# Exploring a minibinder interface on an Impact N-terminal domain-containing protein

The target is an Impact N-terminal domain-containing protein from Pinctada imbricata, possibly a single domain of it: MAPRAEDVLTVDIREKDELDKMEMVNTKSLVEAGNKFKGSGMPVKCINDVRKMYKKVVSDASYAGANHNVLVYRTDEEDGFCDDSEFGAGKRLLSILRQKNVKNIAVVVSRWYGGRQIGPKRFDMMEKILFDVLNELKM

The starting design was a 90-residue minibinder: FEEEIQILTDIYFRVENGESSSLSKQLQELHFARLLIKIALKKQRGGSLDEEEYEDLEGIIRHLQEEEYPNFTEQDVENVMRIARILLNS

Predicted structure:
């Protein structure tokens, strides 16, 4: 049976038990002019860990309604990011991880719209969240 | 938008089920297709685009013009950009 468009919009939870065993740090939320920012992160050994971590975050109820879930990661196999339409954010966050020589990590920085538009300040807020994740991971 | 949604759905699952040398590019490609499907379904149901959605569509087009997406064929790139422009202008 051909896949349906609705299947693209739903999260496949067949791996739920495995995902529930993954241990991540989750930062406190920061709010700026009604915009909410939150971070999640964990050490990773390989790209498959990154894929599972990202799936866990985007499927978690506490991240419901997030407008952007920006992924950034560094592994021995690959460094990379996915902006989730917060264009420019992932590259900026990855640059910070590289500058600080932080490796073997995956981070998601999430943003919820609200209140007023904050323009470029949203990147400063995402950077603060990244630093909070690194601090909680002691990396 | 039924045809456009089917084209995007086929692209999405082909990329998702395929092998990729870059998780970053694969996730970005999947996200482009998924976002267009979401917007197309919203418009099909009578909804209107908000400012963020307009910016997202423009961002997708700009990125497809400026960067390489190794898991999209040339036809995929053409289709994704064409559909994004249709959604912008409808």
């Amino acid at each position: 049976m051909a896949p349906r468009a609705e299947d693209v919009l739903t999260v496949d939870i067949r791996e739920k038990d495995e995902l529930d065993k993954m241990e991540m740090v989750n930062t406190k939320s920061l709010v700026e002019a009604g915009n909410k920012f939150k971070g999640s992160g964990m050490p990773v050994k390989c790209i498959n860990d990154v894929r599972k971590m990202y799936k866990k975050v985007v499927s978690d109820a506490s991240y419901a309604g997030a407008n952007h879930n920006v992924l950034v990661y560094r592994t021995d196999e690959e460094d990379g990011f996915c902006d989730d339409s917060e264009f420019g954010a992932g590259k900026r966050l990855l640059s910070i991880l590289r500058q600080k020589n932080v490796k073997n990590i995956a981070v998601v920085v999430s943003r919820w719209y609200g209140g007023r538009q904050i323009g470029p300040k949203r990147f400063d807020m995402m950077e603060k969240i990244l630093f909070d994740v690194l601090n909680e991971l002691k990396m | 938008f039924e045809e456009e949604i089917q084209i995007l759905t086929d692209i999405y699952f082909r990329v998702e089920n395929g092998e990729s040398s870059s998780l970053s590019k694969q996730l970005q490609e999947l996200h482009f297709a998924r976002l267009l499907i979401k917007i197309a379904l919203k418009k099909q149901r009578g909804g209107s685009l908000d400012e963020e959605e307009y910016e997202d569509l423009e961002g997708i087009i700009r990125h497809l013009q400026e960067e390489e997406y190794p898991n999209f064929t040339e036809q995929d790139v053409e289709n994704v950009m064409r559909i994004a422009r249709i959604l912008l202008n409808s």

The site combined a largely nonpolar stretch near the target's N terminus (P3, V8, L9), a helix bearing I47, V50, R51 and Y54, and an acidic strand and loop running from E78 to F87. The binder's first helix lay against the N-terminal stretch, its second crossed the middle of the site, and its third reached the target's H68, S85, F87 and Y113.

All structures here were computed, and each gain or loss in binding is a prediction that no experiment has checked. Every variant carried one replacement and was compared with the incumbent, the best design up to that point.

## 1. L35K

L35, in the binder's second helix, only grazed the target's S85. With lysine there, predicted affinity was higher, and the variant became the incumbent. K35 formed a salt bridge with the target's D84 and a hydrogen bond to the backbone of N67. A long, positively charged side chain probably suited this acidic, polar patch, where leucine had little to offer.

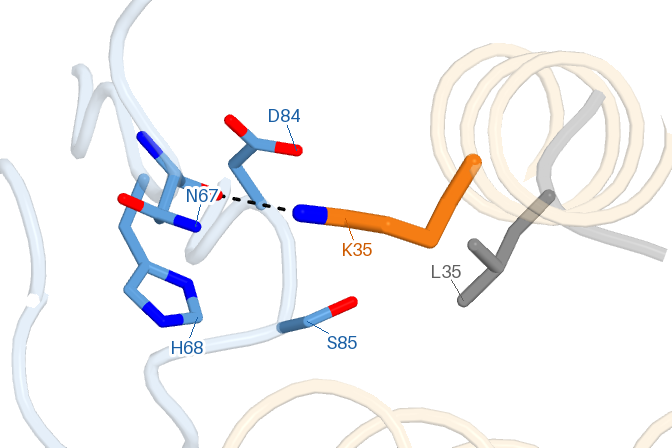
L35K beside the target's N67, D84 and S85, with the old side chain in gray, the new one in orange and target residues in blue. Dashes in these pictures mark polar contacts in a single prediction; the text follows the consensus of the predictions, so the two can differ.

## 2. Q28E

Q28, also in the second helix, rested against the target's C82. Glutamate strengthened predicted binding and was carried forward with K35. E28 packed against C82 and D83 and hydrogen-bonded to the backbone of D83 and D84, while the binder's K35 gained a bond to the target's S85. Carboxylates are good acceptors for backbone NH groups, which apparently outweighed the repulsion from nearby D83.

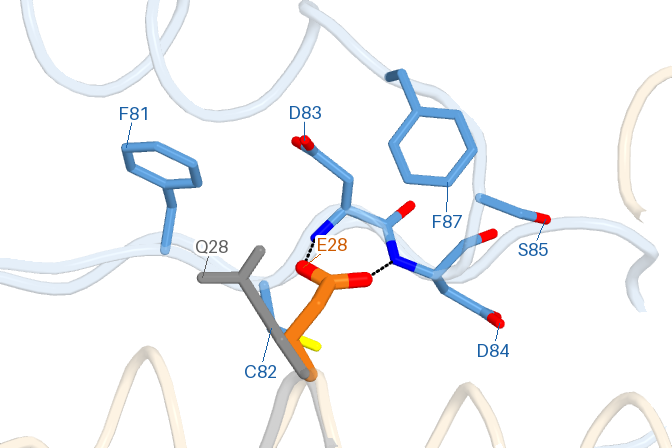
Q28E with the target's C82, D83 and D84.

## 3. L23P

At the start of the second helix, L23 nestled among the target's I47, V50, R51 and Y73 and made a backbone hydrogen bond to E78. The proline variant scored level with the incumbent and was not kept. P23 touched only I47 and E78, and the binder's S24 lost two hydrogen bonds. The contacts do not explain why these losses were tolerated.

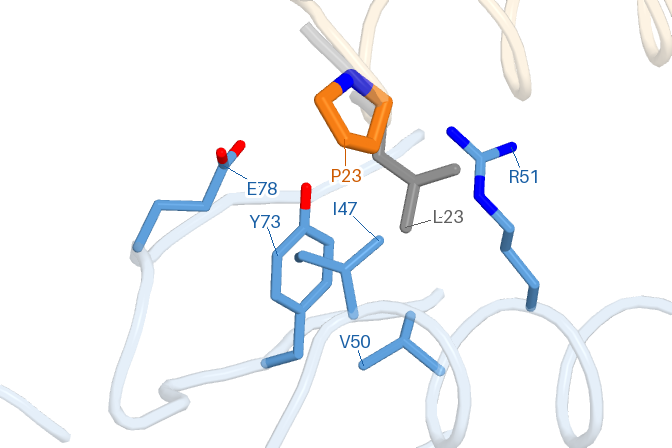
L23P with the target's I47, V50, R51, Y73 and E78.

## 4. D56E

D56, in the third helix, touched and hydrogen-bonded to the target's S85. Lengthening it to glutamate left predicted affinity about the same, so aspartate stayed. E56 gave up the hydrogen bond but lay against both H68 and S85, perhaps an even trade.

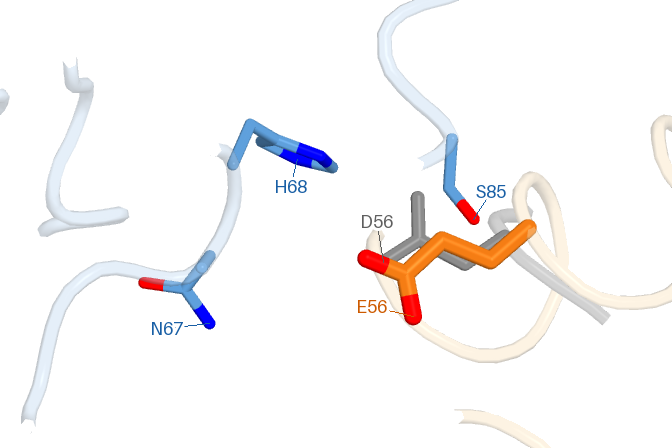
D56E near the target's H68 and S85.

## 5. F13P

F13, in the first helix, covered the target's P3, D7 and V8. Proline made little difference to predicted binding and was not adopted. P13 had no lasting contact with the target, but the binder's E16 picked up contacts with the target's L9 and T10. These may have offset the missing ring.

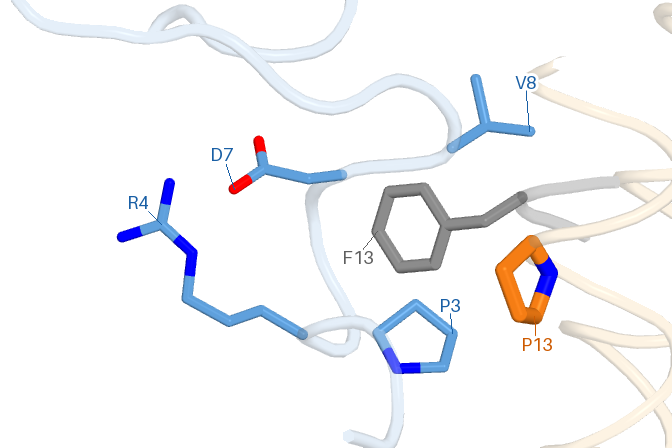
F13P opposite the target's P3, D7 and V8.

## 6. I60L

I60, in the third helix, just brushed the target's F87. The leucine variant scored alongside the incumbent, which stayed in place. L60 touched F87 just as lightly, so exchanging these similar nonpolar side chains probably changed little that the target could sense.

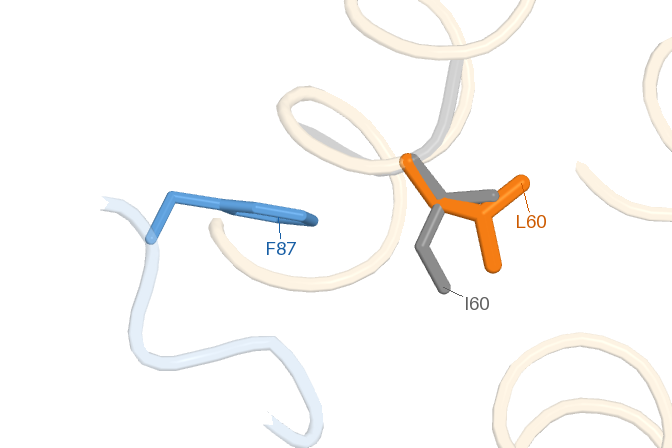
I60L near the target's F87.

## 7. D50G

D50, in the loop before the third helix, leaned on the target's Y113. Predicted affinity was lower with glycine, and the replacement was dropped. G50 made no consistent target contact, and the binder's E28 and K35 lost hydrogen bonds to the target's D84 and S85, respectively. Besides removing a side chain, glycine may have loosened the loop and shifted the binder's fit.

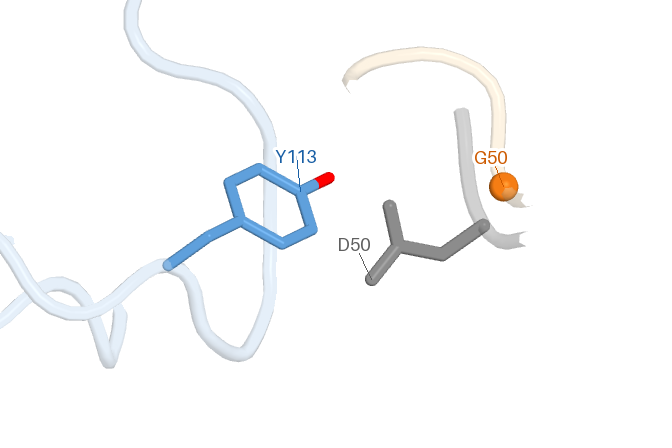
D50G beside the target's Y113.

## 8. F13Y

Here tyrosine replaced the first-helix phenylalanine that lay over the target's P3, D7 and V8. Predicted binding was essentially unchanged, and F13 was retained. Y13 kept the contacts with P3 and V8 but not D7. Together with the proline result, this suggested that little depended on this particular side chain.

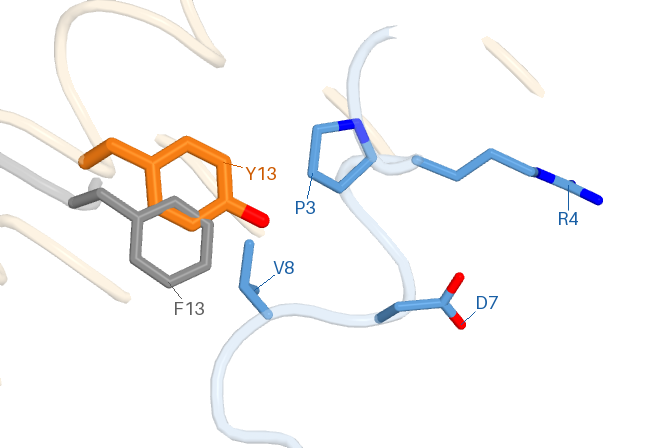
F13Y with the target's P3, D7 and V8.

## 9. E28P

The binder's E28 packed against the target's C82 and D83 and bonded to the backbone of D83 and D84. The proline variant was a poorer predicted binder and was set aside. P28 hardly reached C82, and the binder's K35 lost its bond to the target's S85. Proline cannot reproduce the carboxylate's hydrogen bonds, and it may also have strained the helix.

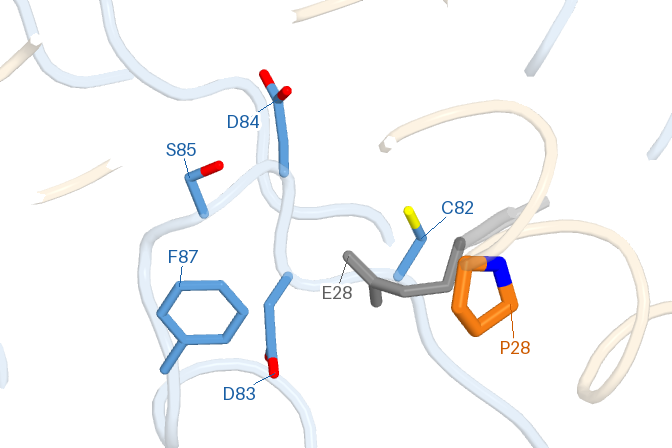
E28P with the target's C82, D83 and D84.

## 10. L27F

L27, in the second helix, sat against the target's Y54 and C82. Phenylalanine brought no clear change in predicted affinity, so leucine remained. F27 kept both contacts and also reached V50 and L71. This nonpolar patch seemed to have room for a ring without rewarding the extra bulk.

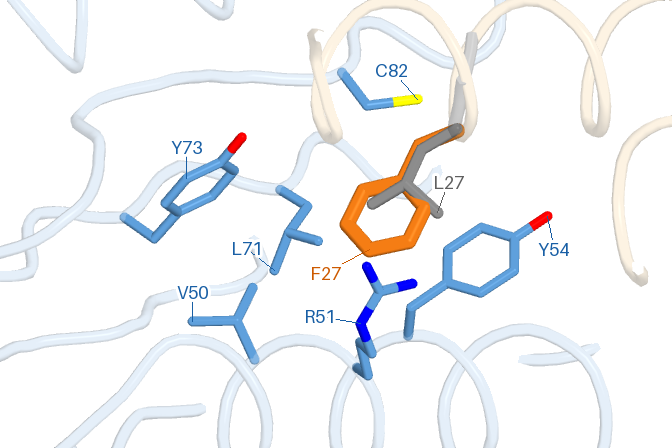
L27F among the target's V50, Y54, L71 and C82.

## 11. G59F

G59, in the third helix, made only glancing contact with the target's F87. With phenylalanine, predicted binding was much weaker, and the variant was discarded. F59 pressed against S85 and F87, while the binder's E28 lost its contact with the target's C82 and its bond to the D83 backbone. The ring probably acted as a wedge, disturbing the fit along this loop.

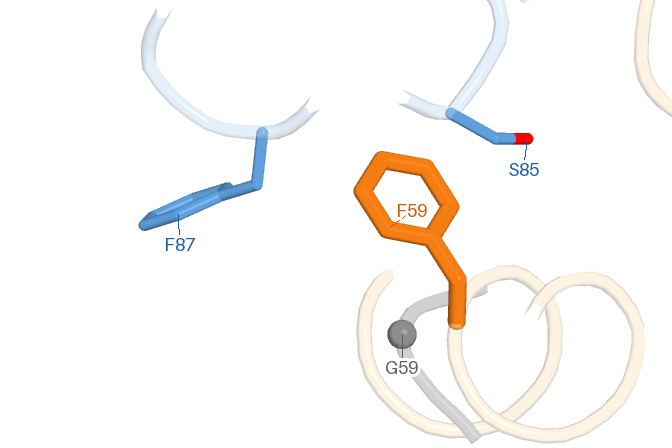
G59F against the target's S85 and F87.

## 12. D10Q

D10, in the first helix, skimmed the target's P3. Glutamine scored about even with the incumbent and was not taken up. Q10 had no persistent target contact, and the binder's Q6 lost a bond to the P3 backbone. Neither that bond nor the charge at position 10 appeared to matter much.

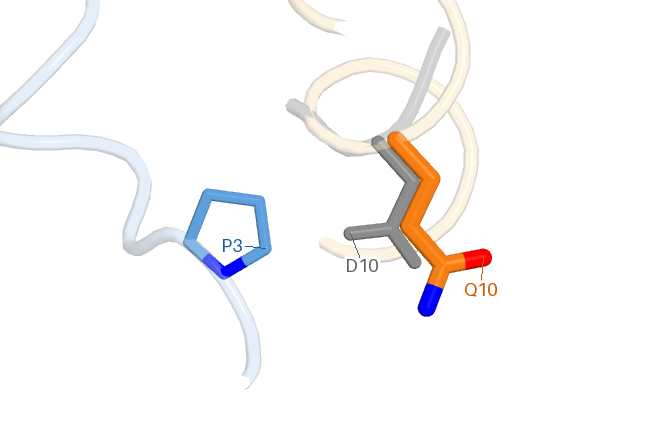
D10Q near the target's P3.

## 13. S24K

S24, early in the second helix, made backbone hydrogen bonds to the target's Y73 and E78, and also bonded to the backbone of F81. Lysine lowered predicted affinity, so serine stayed. K24 kept the first two bonds but merely lay against F81, and the binder's E28 lost its hold on the target's C82 and the D83 backbone. A small hydroxyl side chain likely fitted this strand edge better than a long one.

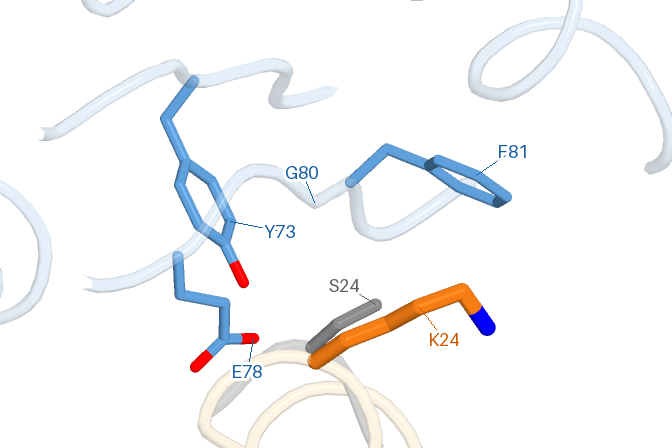
S24K with the target's Y73, E78 and F81.

## 14. E28K

This replacement reversed the charge of the binder's E28, which bonded to the backbone of the target's D83 and D84 and sat close to the D83 carboxylate. The variant scored below the incumbent and was dropped. K28 lay against F81 and C82, with neither the backbone bonds nor a salt bridge. Accepting hydrogen bonds seemed more valuable here than complementing the loop's charge.

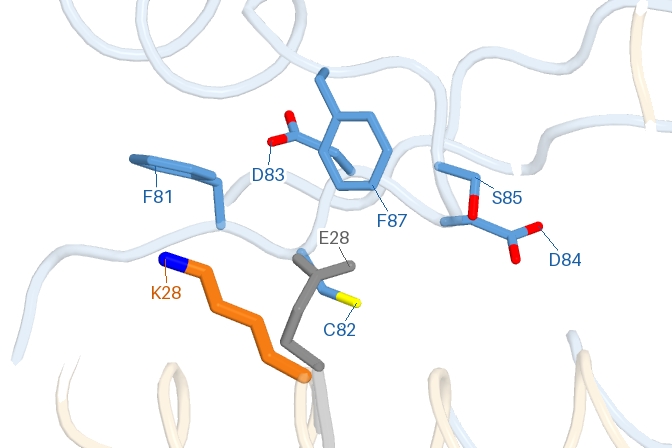
E28K with the target's F81, C82, D83 and D84.

## 15. E28R

Arginine was next to replace E28 and its contacts with the target's C82, D83 and D84. Predicted binding was weaker, and glutamate was retained. R28 packed against F81 and C82 and hydrogen-bonded to the F81 backbone. Arginine's side chain is a donor, and its new bond apparently could not make up for those that glutamate had accepted.

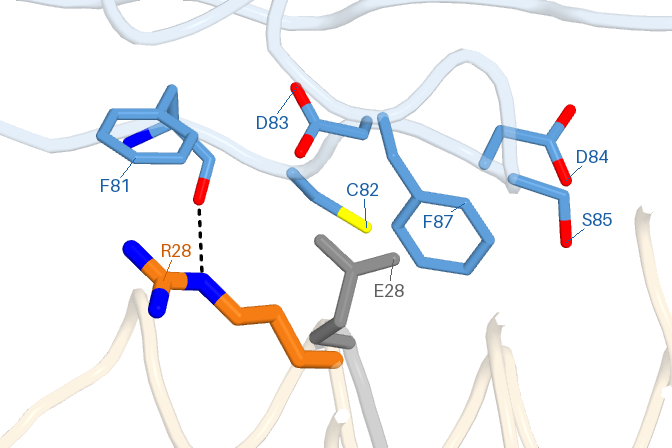
E28R beside the target's F81, C82, D83 and D84.

## 16. E52V

E52, in the third helix, formed a salt bridge with the target's R111, hydrogen-bonded to H68 and touched Y113, though it lay near the like-charged E86. Valine gave a poorer predicted binder and was not kept. V52 only packed against N67 and Y113. Losing the salt bridge and hydrogen bond probably cost more than any relief from repulsion.

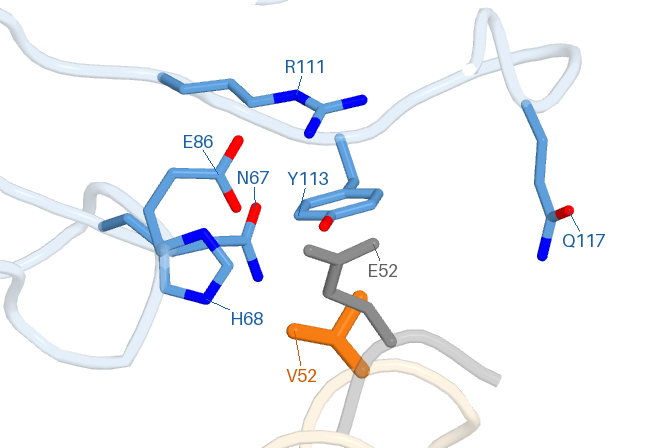
E52V with the target's N67, H68, E86, R111 and Y113.

## 17. E28I

Isoleucine put a branched, nonpolar side chain where the binder's E28 had touched the target's C82 and bonded to the D83 and D84 backbone. Predicted affinity was lower, leaving the incumbent in place. I28 contacted only C82. As with proline, lysine and arginine, the binder's K35 also lost its bond to the target's S85, suggesting that glutamate helped seat neighbouring residues.

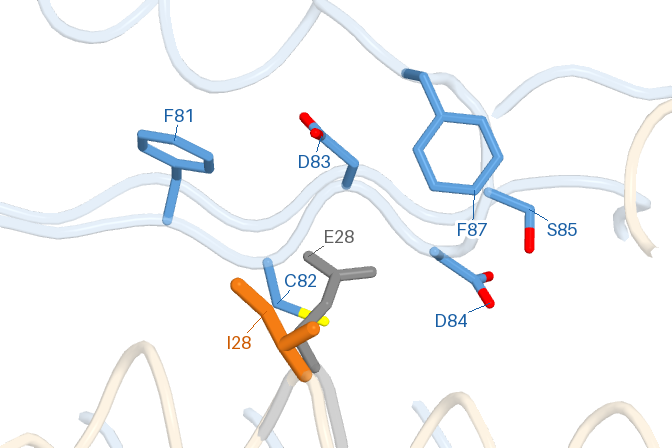
E28I with the target's C82, D83 and D84.

## 18. D10L

Leucine replaced D10, the first-helix residue in marginal contact with the target's P3. Predicted binding held about steady, and aspartate stayed. L10 did pack against P3, although the binder's Q6 again lost its bond there. With acidic, neutral polar and nonpolar side chains performing alike, the position looked peripheral.

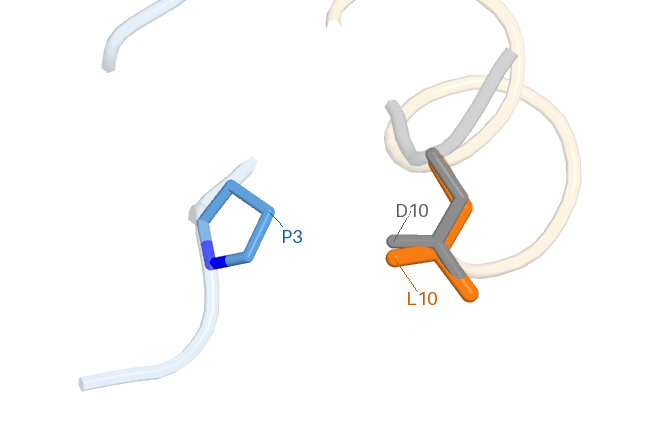
D10L beside the target's P3.

## 19. H31Q

H31, midway along the second helix, packed against the target's Y54, C82 and D84 and hydrogen-bonded to D84. The glutamine variant scored above the incumbent and took its place. Q31 made the same contacts, while the binder's K35 gained packing against the target's D84 and the binder's L30 lost touch with the target's Y54. The contacts do not clearly explain the gain, though a more flexible side chain may have fitted more comfortably.

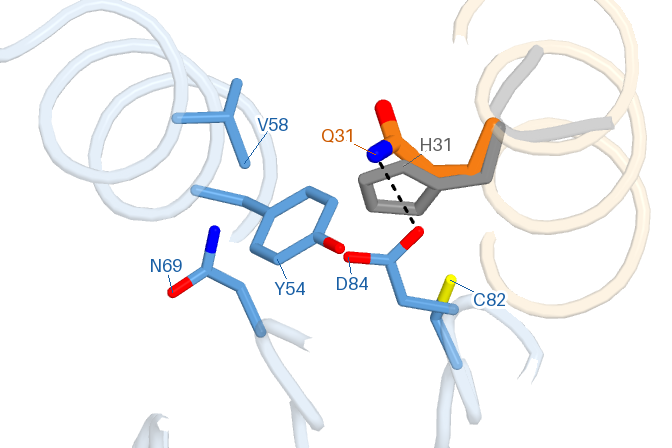
H31Q with the target's Y54, C82 and D84.

## What this target wants from a binder

The best design carried L35K+Q28E+H31Q, all in the second helix. Its predicted binding was much stronger than the starting design's, and its interface was modelled with confidence.

Its sequence was: FEEEIQILTDIYFRVENGESSSLSKQLEELQFARKLIKIALKKQRGGSLDEEEYEDLEGIIRHLQEEEYPNFTEQDVENVMRIARILLNS

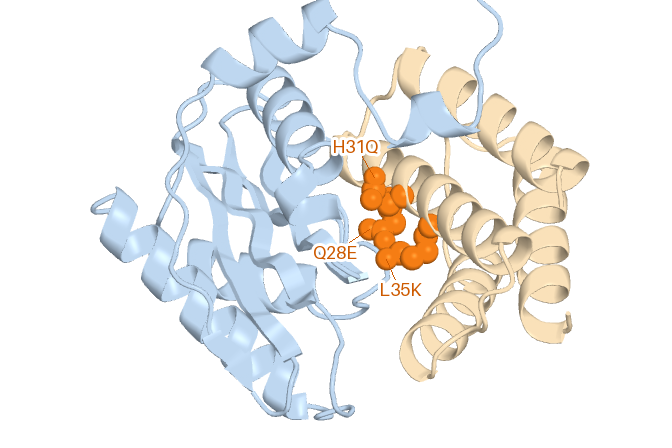
The final complex, with the target in pale blue, the binder in pale orange and the side chains that differ from the start as orange spheres.

The predictions favored precise polar contacts along the target's F81–S85 stretch. On the binder, that meant glutamate at 28 to accept backbone hydrogen bonds, glutamine at 31 beside the target's D84, lysine at 35 to pair with that aspartate, and serine at 24 against the strand edge. They also favored keeping aspartate at 50 against the target's Y113, and glutamate at 52 to engage the target's H68 and R111.

Binder positions 10, 13, 23, 27, 56 and 60 tolerated the replacements tried, with no predicted gain. The predictions argued most strongly against a bulky ring in place of the binder's G59. They also disfavored lysine at 24, glycine at 50, valine at 52, and proline, isoleucine or a positive charge at 28. Even beside an acidic loop, the favored charge depended on the position, apparently according to whether the side chain met a carboxylate or the backbone.